User: The target is a bacterial peptidyl-prolyl cis-trans isomerase. Its sequence is:
MRRVLEGDTVSLHLVARVAGTGELLDSTRETNEPLSFVVGRHTVIPGLEDAVTGMSVGEVRSVDVSPERAFGLRDERRVTEIERDRVPPEAEEGDILRVDGAPMKVIEITGSFVVVDGNHPLAGKALSLEVELLDIAGVAPAAGGAPA
The starting binder, a 77-residue minibinder, is:
NNLRVDDVRADDGIVVRMWVREDGDRVRVIKQEFDLETGEERETVVTAPAEEMIRFWARKVIRGGPPDLDDLFEEFQ

This is the structural model for those sequences.
């Protein structure tokens, strides 16, 4: 029985929820659009790569994913200060600004500086994943062999 | 009362600024376009439940994308 290894291209259904509360975050089943990726390329969260590794086609696996392998731990180094003069005067707490191309939330404004938080809103949260493996391909198809 | 986010894109003379403001359990995603040559401005606002923004960004990260205000705006337009 073939099992997923690093380097394989997989196609799968997934349902992701916040661990504990069960709040739905993502579902390929709602749209019936499977997710495909190459295992080991770090193009999805590490917890999903962990979950799919060793699966066989048709297997359904449920796993808990630690925050470190999902959205990351909350990292206080991602909370930083910007001089008030560099932030537009109309800024308010709770606004999400684009700072150097990344969204950051304003969490405090003083007369001298603005505190912005670059953490993902779900940093520190564990996930519950359900994964159904639909297909495994270990070699990319030749360009002329795939339909357009 | 809407904050402009200066998203310096000057390769075609159009500057796009985007930001998000919370309004209770909803969010407003604001996009402003400034034509530096003509001085013309255009503003478009989309709204969504705040939890839908969180779900969208969760989905983006799970599936290997970064959170991005352009993608958020397009999702709820």
């Amino acid at each position: 029985m073939r099992r997923v290894l690093e380097g394989d291209t997989v196609s799968l259904h997934l349902v992701a929820r916040v661990a504990g509360t069960g709040e739905l975050l993502d579902s390929t089943r709602e749209t019936n659009e499977p997710l495909s990726f190459v295992v080991g390329r770090h193009t999805v969260i590490p917890g999903l790569e962990d979950a799919v590794t060793g699966m066989s086609v048709g297997e359904v696996r449920s796993v808990d994913v630690s925050p470190e392998r999902a959205f990351g731990l909350r990292d206080e180094r991602r909370v930083t200060e910007i001089e008030r003069d560099r932030v537009p005067p109309e800024a308010e707490e709770g606004d999400i600004l684009r700072v150097d191309g990344a969204p950051m939330k304003v969490i405090e404004i003083t007369g001298s500086f603005v505190v912005v938080d670059g953490n993902h809103p779900l940093a520190g949260k564990a996930l519950s994943l359900e994964v159904e493996l639909l297909d495994i391909a270990g070699v990319a198809p030749a360009a002329g062999g795939a339909p357009a | 009362n809407n904050l402009r986010v200066d998203d310096v894109r000057a390769d075609d003379g159009i500057v796009v600024r985007m930001w998000v403001r919370e309004d209770g359990d909803r969010v407003r995603v604001i996009k402003q376009e400034f034509d530096l040559e003509t001085g013309e401005e255009r503003e478009t606002v989309v709204t969504a439940p705040a939890e839908e923004m969180i779900r969208f960004w969760a989905r983006k990260v799970i599936r290997g994308g970064p959170p991005d205000l352009d993608d958020l705006f397009e999702e709820f337009q």
All the structures here are computed, not measured, and each shift in binding reflects how a structure prediction model scores that variant's interface. The first mutant is R63P, in the binder's first helix. How does it do against the starting design?

Expert: It ranks lower, so the starting design stays the incumbent. R63 forms a salt bridge with the target's D26 and rests against L35. P63 has no charge to offer D26 and only comes near H42 and V44. The binder's M53, W57 and R59 also lose contacts. Proline tends to disrupt helices, which may add to the loss.

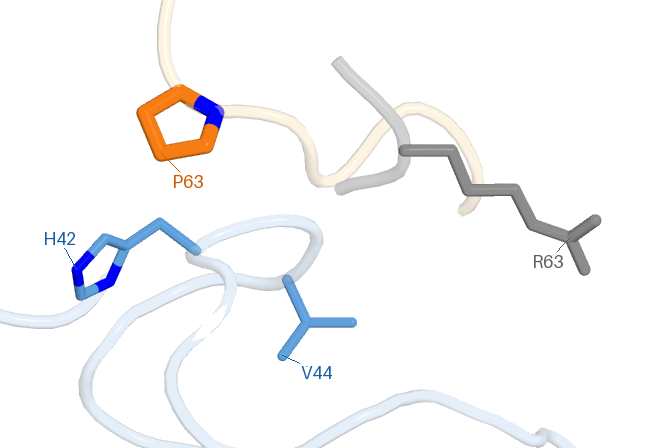
The R63P change, with the old side chain in gray, the new one in orange and target residues H42 and V44 in blue. The close-ups each come from a single predicted structure, whose polar contacts are dashed; the text follows the consensus of the predictions, so the two can differ.

User: Next is N1Q, at the very start of the binder, in a loop.

Expert: This mutant comes out ahead in the prediction and becomes the incumbent. The contacts hardly say why: neither N1 nor Q1 holds steadily to the target. The one gain is elsewhere, where the backbone of the binder's D6 now hydrogen-bonds with the backbone of the target's R98.

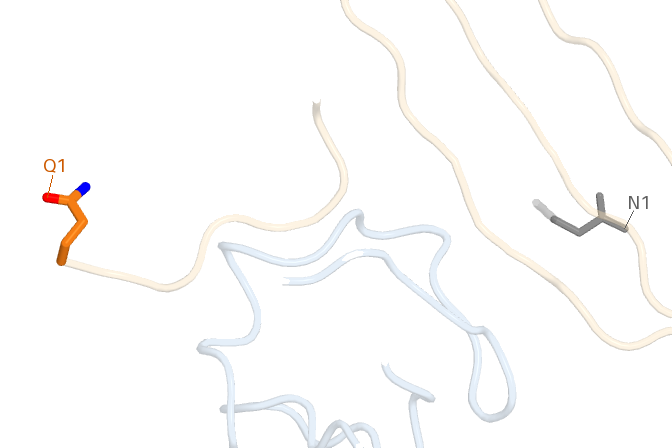
The N1Q change, with no target residue close enough to be drawn.

User: With Q1 kept, what does A58W do in the middle of helix 1?

Expert: It is predicted to bind much more weakly, and A58 stays. The small alanine sits against the target's L25 and F71. W58 reaches far more of the target, including L14, A16, L122 and L127, yet V8 loses R98, E22 loses its salt bridge with K105, and M53 loses I96. The likely reason is size: the bulky ring seems to cost the binder contacts it had elsewhere.

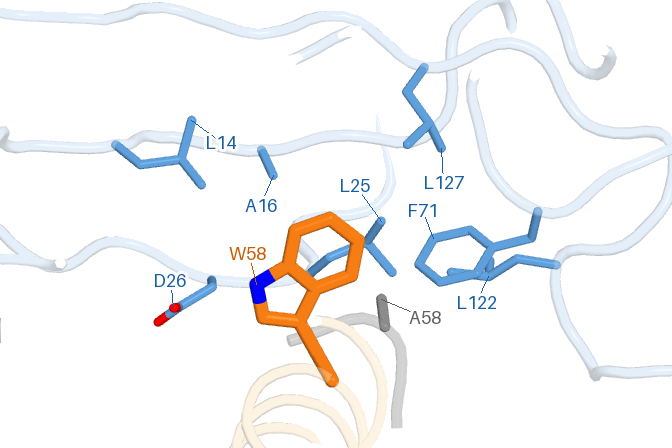
The A58W change, beside target residues L14, A16, L25, D26, F71, L122 and L127.

User: And R55Y, one helical turn earlier?

Expert: About level with the incumbent, which is kept. R55's side chain hydrogen-bonds to the backbone of the target's L24 and packs on L25. Y55 gives up that hydrogen bond but lies against L24, L25 and D26. Two backbone hydrogen bonds are lost elsewhere, from W57 to H120 and between G64 and T43. Perhaps the tyrosine's broader contact makes up for what goes.

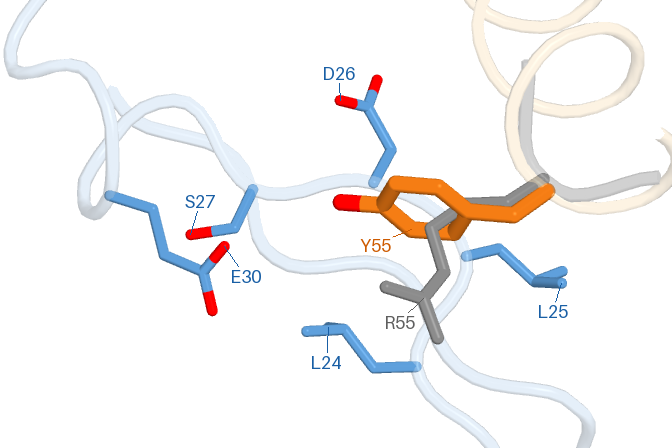
The R55Y change, beside target residues L24, L25, D26, S27 and E30.

User: Now a double mutant: R17T in the binder's second strand and I62L in helix 1.

Expert: It ranks lower, and neither change is carried forward. Position 17 has no steady target contact before or after. I62 packs on I45, F71 and L127, and its backbone pairs with that of I45; L62 keeps I45 and F71 but loses L127 and the backbone bond. E22's salt bridge with K105 goes too. The altered side-chain shape at 62 may matter, but the pair can't be separated.

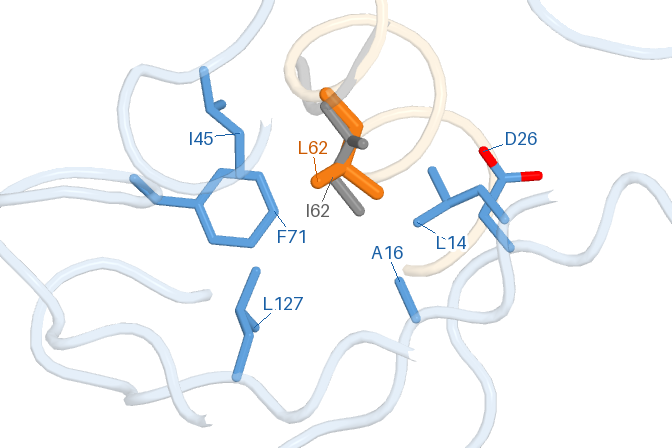
The I62L change, beside target residues L14, A16, D26, I45, F71 and L127.

User: Another pair: V8A in the first strand, with A58Y in helix 1.

Expert: Far behind the incumbent in the prediction, so both are dropped. V8 packs on the target's R98, while A8 has no steady contact. Y58 leaves L25 and F71 for P121 and L122. V20 and M53 both lose I96, and E22 loses K105. Bulk at 58 is again a plausible cause, though the loss of V8 could contribute.

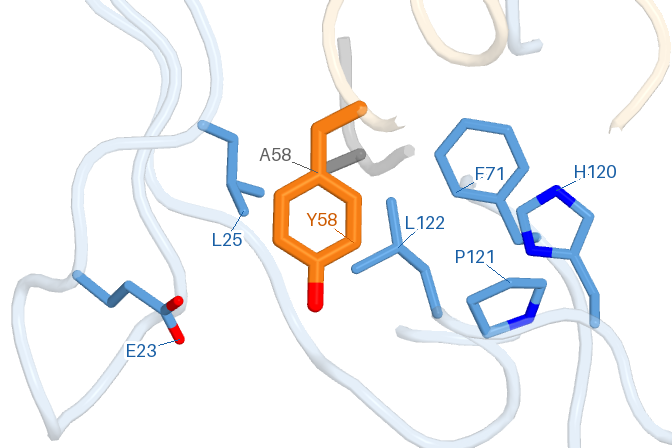
The A58Y change, beside target residues E23, L25, F71, H120, P121 and L122.

User: What about E22N in strand 2 together with R63Y in helix 1?

Expert: This mutant is predicted to bind far more weakly, and the incumbent stands. E22 has a salt bridge with the target's K105, which the uncharged N22 can't form. Y63 still hydrogen-bonds to D26 and packs on L35, but it replaces a salt bridge with a neutral contact. I54 also loses P121 and L122. Lost charge pairing at both sites is the simplest reading, with no way to say which counts for more.

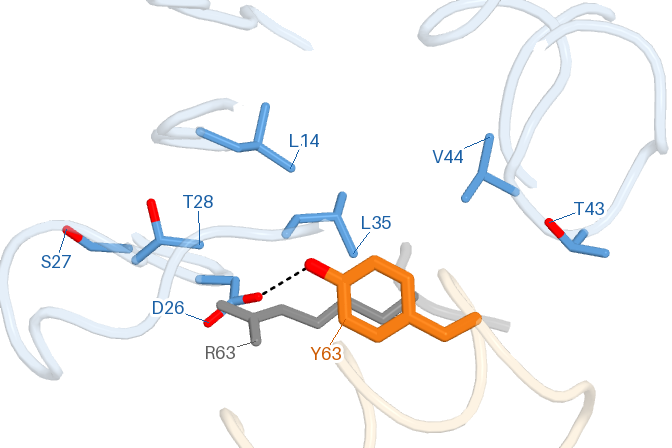
The R63Y change, beside target residues L14, D26, S27, T28, L35, T43 and V44.

User: Then R21L in strand 2, paired with R59K in helix 1?

Expert: Much lower in the ranking, and neither is kept. R21 makes salt bridges with the target's E92 and D95, and its side chain hydrogen-bonds to the backbone of E90. L21 only comes near D95. K59, by contrast, still packs on D26 as R59 does. That points to the missing positive charge at 21 as the main problem, without proving it.

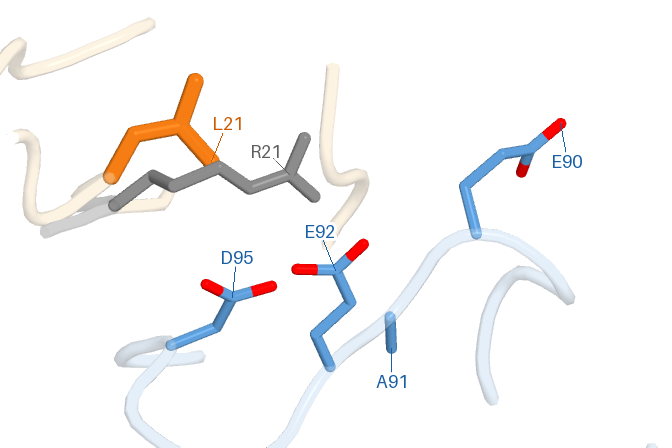
The R21L change, beside target residues E90, A91, E92 and D95.

User: L69D and D70L come next, neighbors in the binder's second helix.

Expert: They fall far behind the incumbent, which remains. L69 packs on the target's R98 and P103, and D70 has a salt bridge with R98. In the mutant, D69 takes over the salt bridge but loses P103, and L70 makes only slight contact. M53 loses I96 and I54 loses P121. One charge pair with R98 survives, so the loss may lie in the greasy contact that L69 supplied.

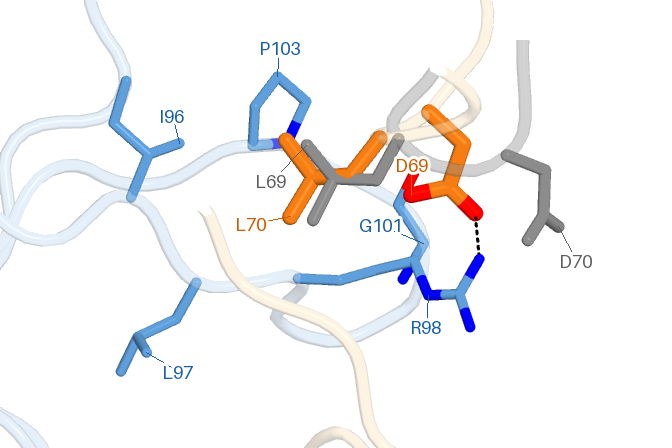
The L69D and D70L changes, beside target residues I96, L97, R98, G101 and P103.

User: Now R4Y in the loop near the binder's start, with V61T in helix 1.

Expert: This one ranks higher, and both changes are carried forward. R4 touches the target only through a backbone pairing with D100. Y4 instead lies on R86, V87, P88 and P89, and neighboring V5 gains a backbone pairing with R86. T61 keeps V61's contacts with F71 and H120 and adds a hydrogen bond to H120. An aromatic ring suits a patch with prolines, but the credit can't be divided here.

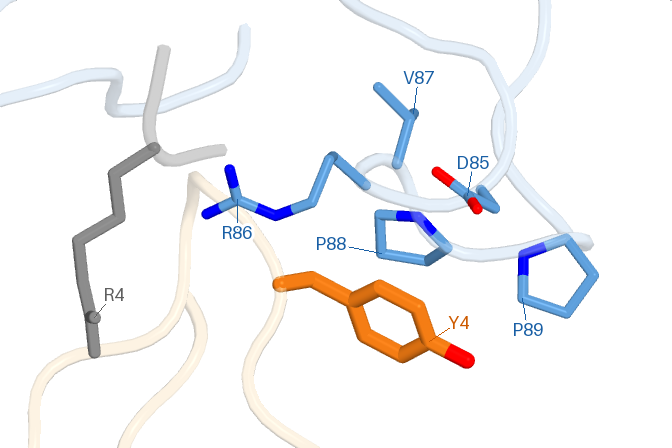
The R4Y change, beside target residues D85, R86, V87, P88 and P89.

User: With Y4 and T61 in place, is L69Y in helix 2 any use?

Expert: It is predicted to bind more weakly, so L69 stays. On paper Y69 touches more, reaching the target's L97 and P103 as well as R98, and W19 gains D95. The contacts therefore don't explain the drop; the larger, more polar side chain may simply fit less well.

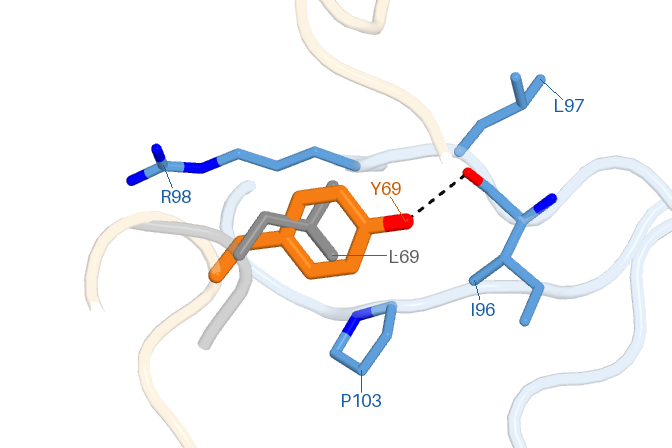
The L69Y change, beside target residues I96, L97, R98 and P103.

User: Four changes at once: L3P and L36P in loops, W57F in helix 1, and D68S in the loop before helix 2.

Expert: The mutant comes out ahead, and all four join the incumbent. Positions 3, 36 and 68 have no steady contact beforehand, and P3 and S68 gain only slight ones, to D85 and R86 and to P103. F57 gives up W57's packing on I96, P103 and P121. Elsewhere, L69 gains I96, V5 gains V99, and V16's backbone hydrogen-bonds to R98. Which change helps is unresolved.

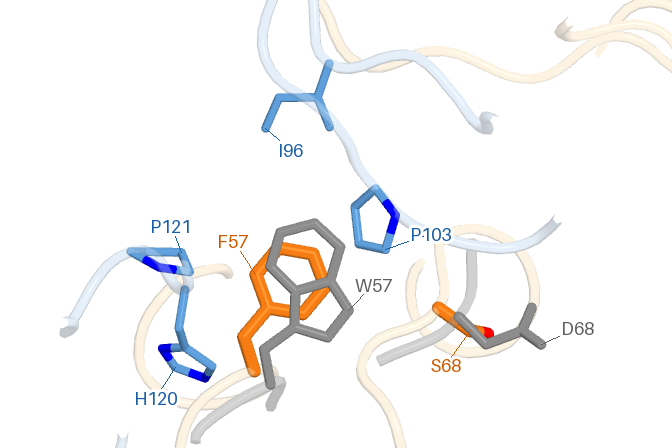
The W57F and D68S changes, beside target residues I96, P103, H120 and P121.

User: Y4V then revisits the loop position altered earlier.

Expert: It ranks lower, and Y4 is kept. V4 loses the packing on the target's R86, V87 and P88 and pairs with D100 through its backbone instead. V5 loses its contacts with R86 and V99. Since this change stands alone, it supports tyrosine over valine here, probably because the small side chain can't cover the same patch.

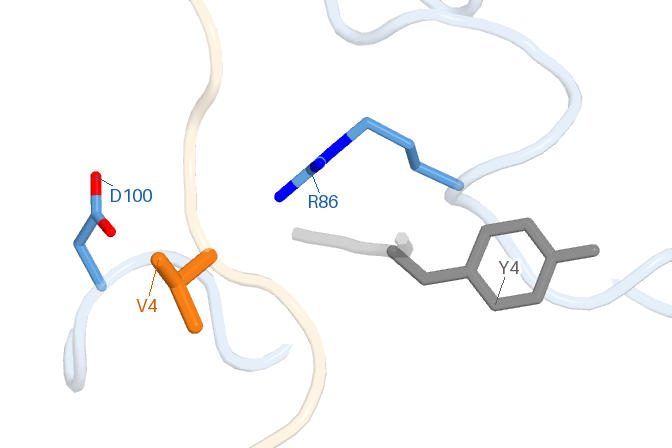
The Y4V change, beside target residues R86 and D100.

User: Does R21K, which keeps the positive charge in strand 2, fare any better than leucine did?

Expert: It still falls behind the incumbent, so R21 remains. K21 holds the salt bridges with E92 and D95, but loses the hydrogen bond to E90's backbone and the packing on E92. Charge alone seems not to be enough; arginine's larger, flatter head group appears to do more.

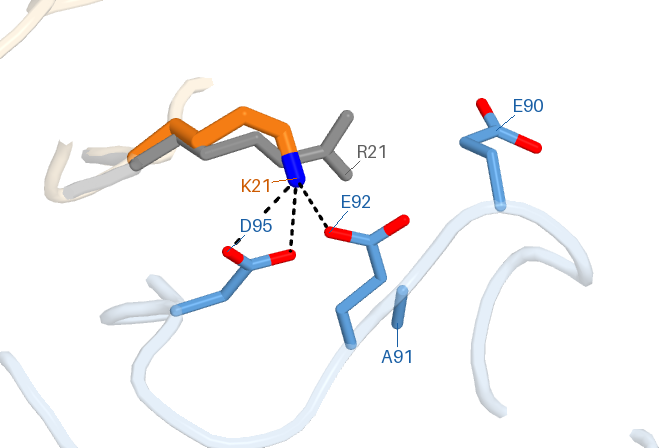
The R21K change, beside target residues E90, A91, E92 and D95.

User: Q32Y, in the binder's third strand?

Expert: Practically no change in rank, and Q32 stays. Neither side chain has a steady contact with the target, which fits the flat result.

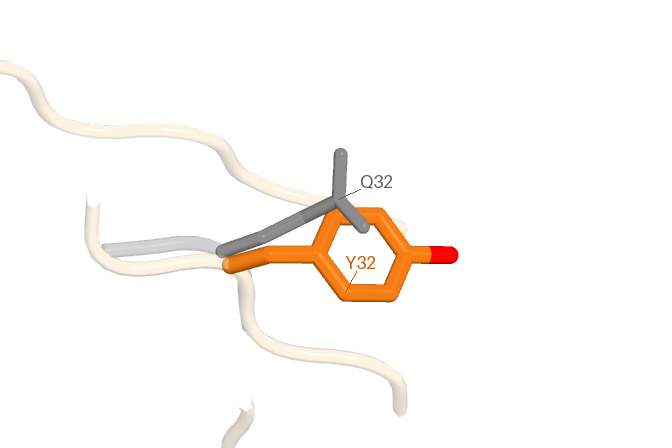
The Q32Y change, with no target residue close enough to be drawn.

User: And M18L, in strand 2?

Expert: It draws level with the incumbent and isn't carried forward. M18 and L18 both pack on the target's R98, so one greasy side chain appears to stand in for the other.

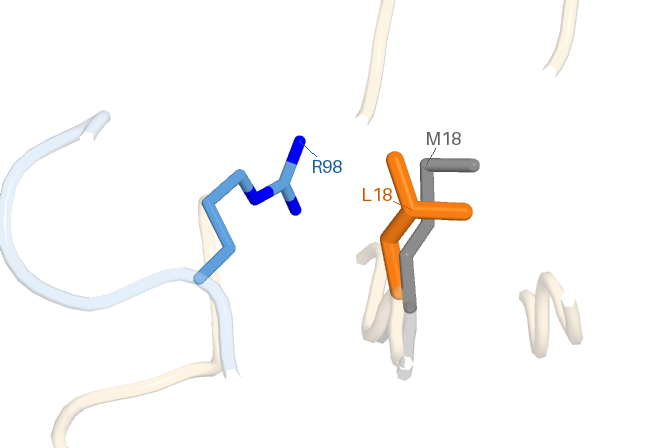
The M18L change, beside target residue R98.

User: So which design is best overall?

Expert: The incumbent from the four-change mutant, carrying N1Q, L3P, R4Y, L36P, W57F, V61T and D68S. It ranks far higher than the starting design, though whether it really binds is unknown. Its sequence is:
QNPYVDDVRADDGIVVRMWVREDGDRVRVIKQEFDPETGEERETVVTAPAEEMIRFFARKTIRGGPPSLDDLFEEFQ

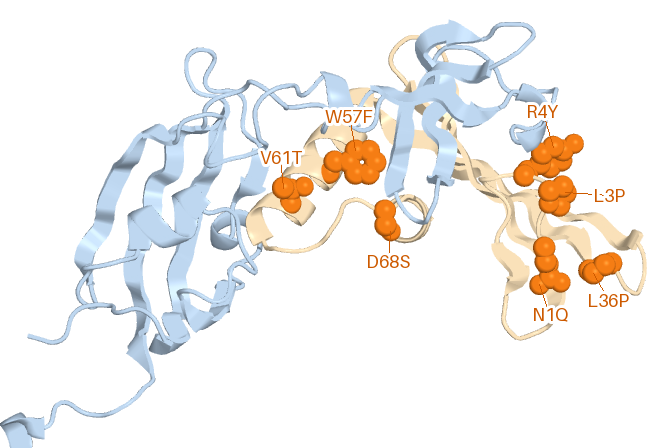
The whole final complex, with the target in pale blue, the binder in pale orange and the side chains that differ from the start as orange spheres.

User: What does this target want from a binder?

Expert: The predictions favor positive charge facing the target's acidic residues. Position 21 wants arginine, for E90, E92 and D95: lysine alone ranks lower, and leucine, tested with R59K, far lower. Position 63 also favors arginine, for D26; proline loses out alone, and tyrosine does so alongside E22N.

Position 58, by L25 and F71, favors a small side chain. Tryptophan alone is heavily penalized, and so is tyrosine, though that came with V8A. At 69, near R98 and P103, leucine is favored over tyrosine, and probably over aspartate, which was tried only with D70L. Isoleucine at 62 looks worth keeping against I45, F71 and L127, but leucine was tested only with R17T.

At 4, an aromatic side chain suits R86, V87 and P88 better than valine does. Keeping E22 opposite K105 and D70 opposite R98 is sensible, though neither was tested alone. Positions 18, 32 and 55 tolerate the single swaps tried. What to avoid is bulk at 58, loss of positive charge at 21 or 63, and judging a change by its number of contacts: W58 and Y69 both touch more of the target and still rank lower.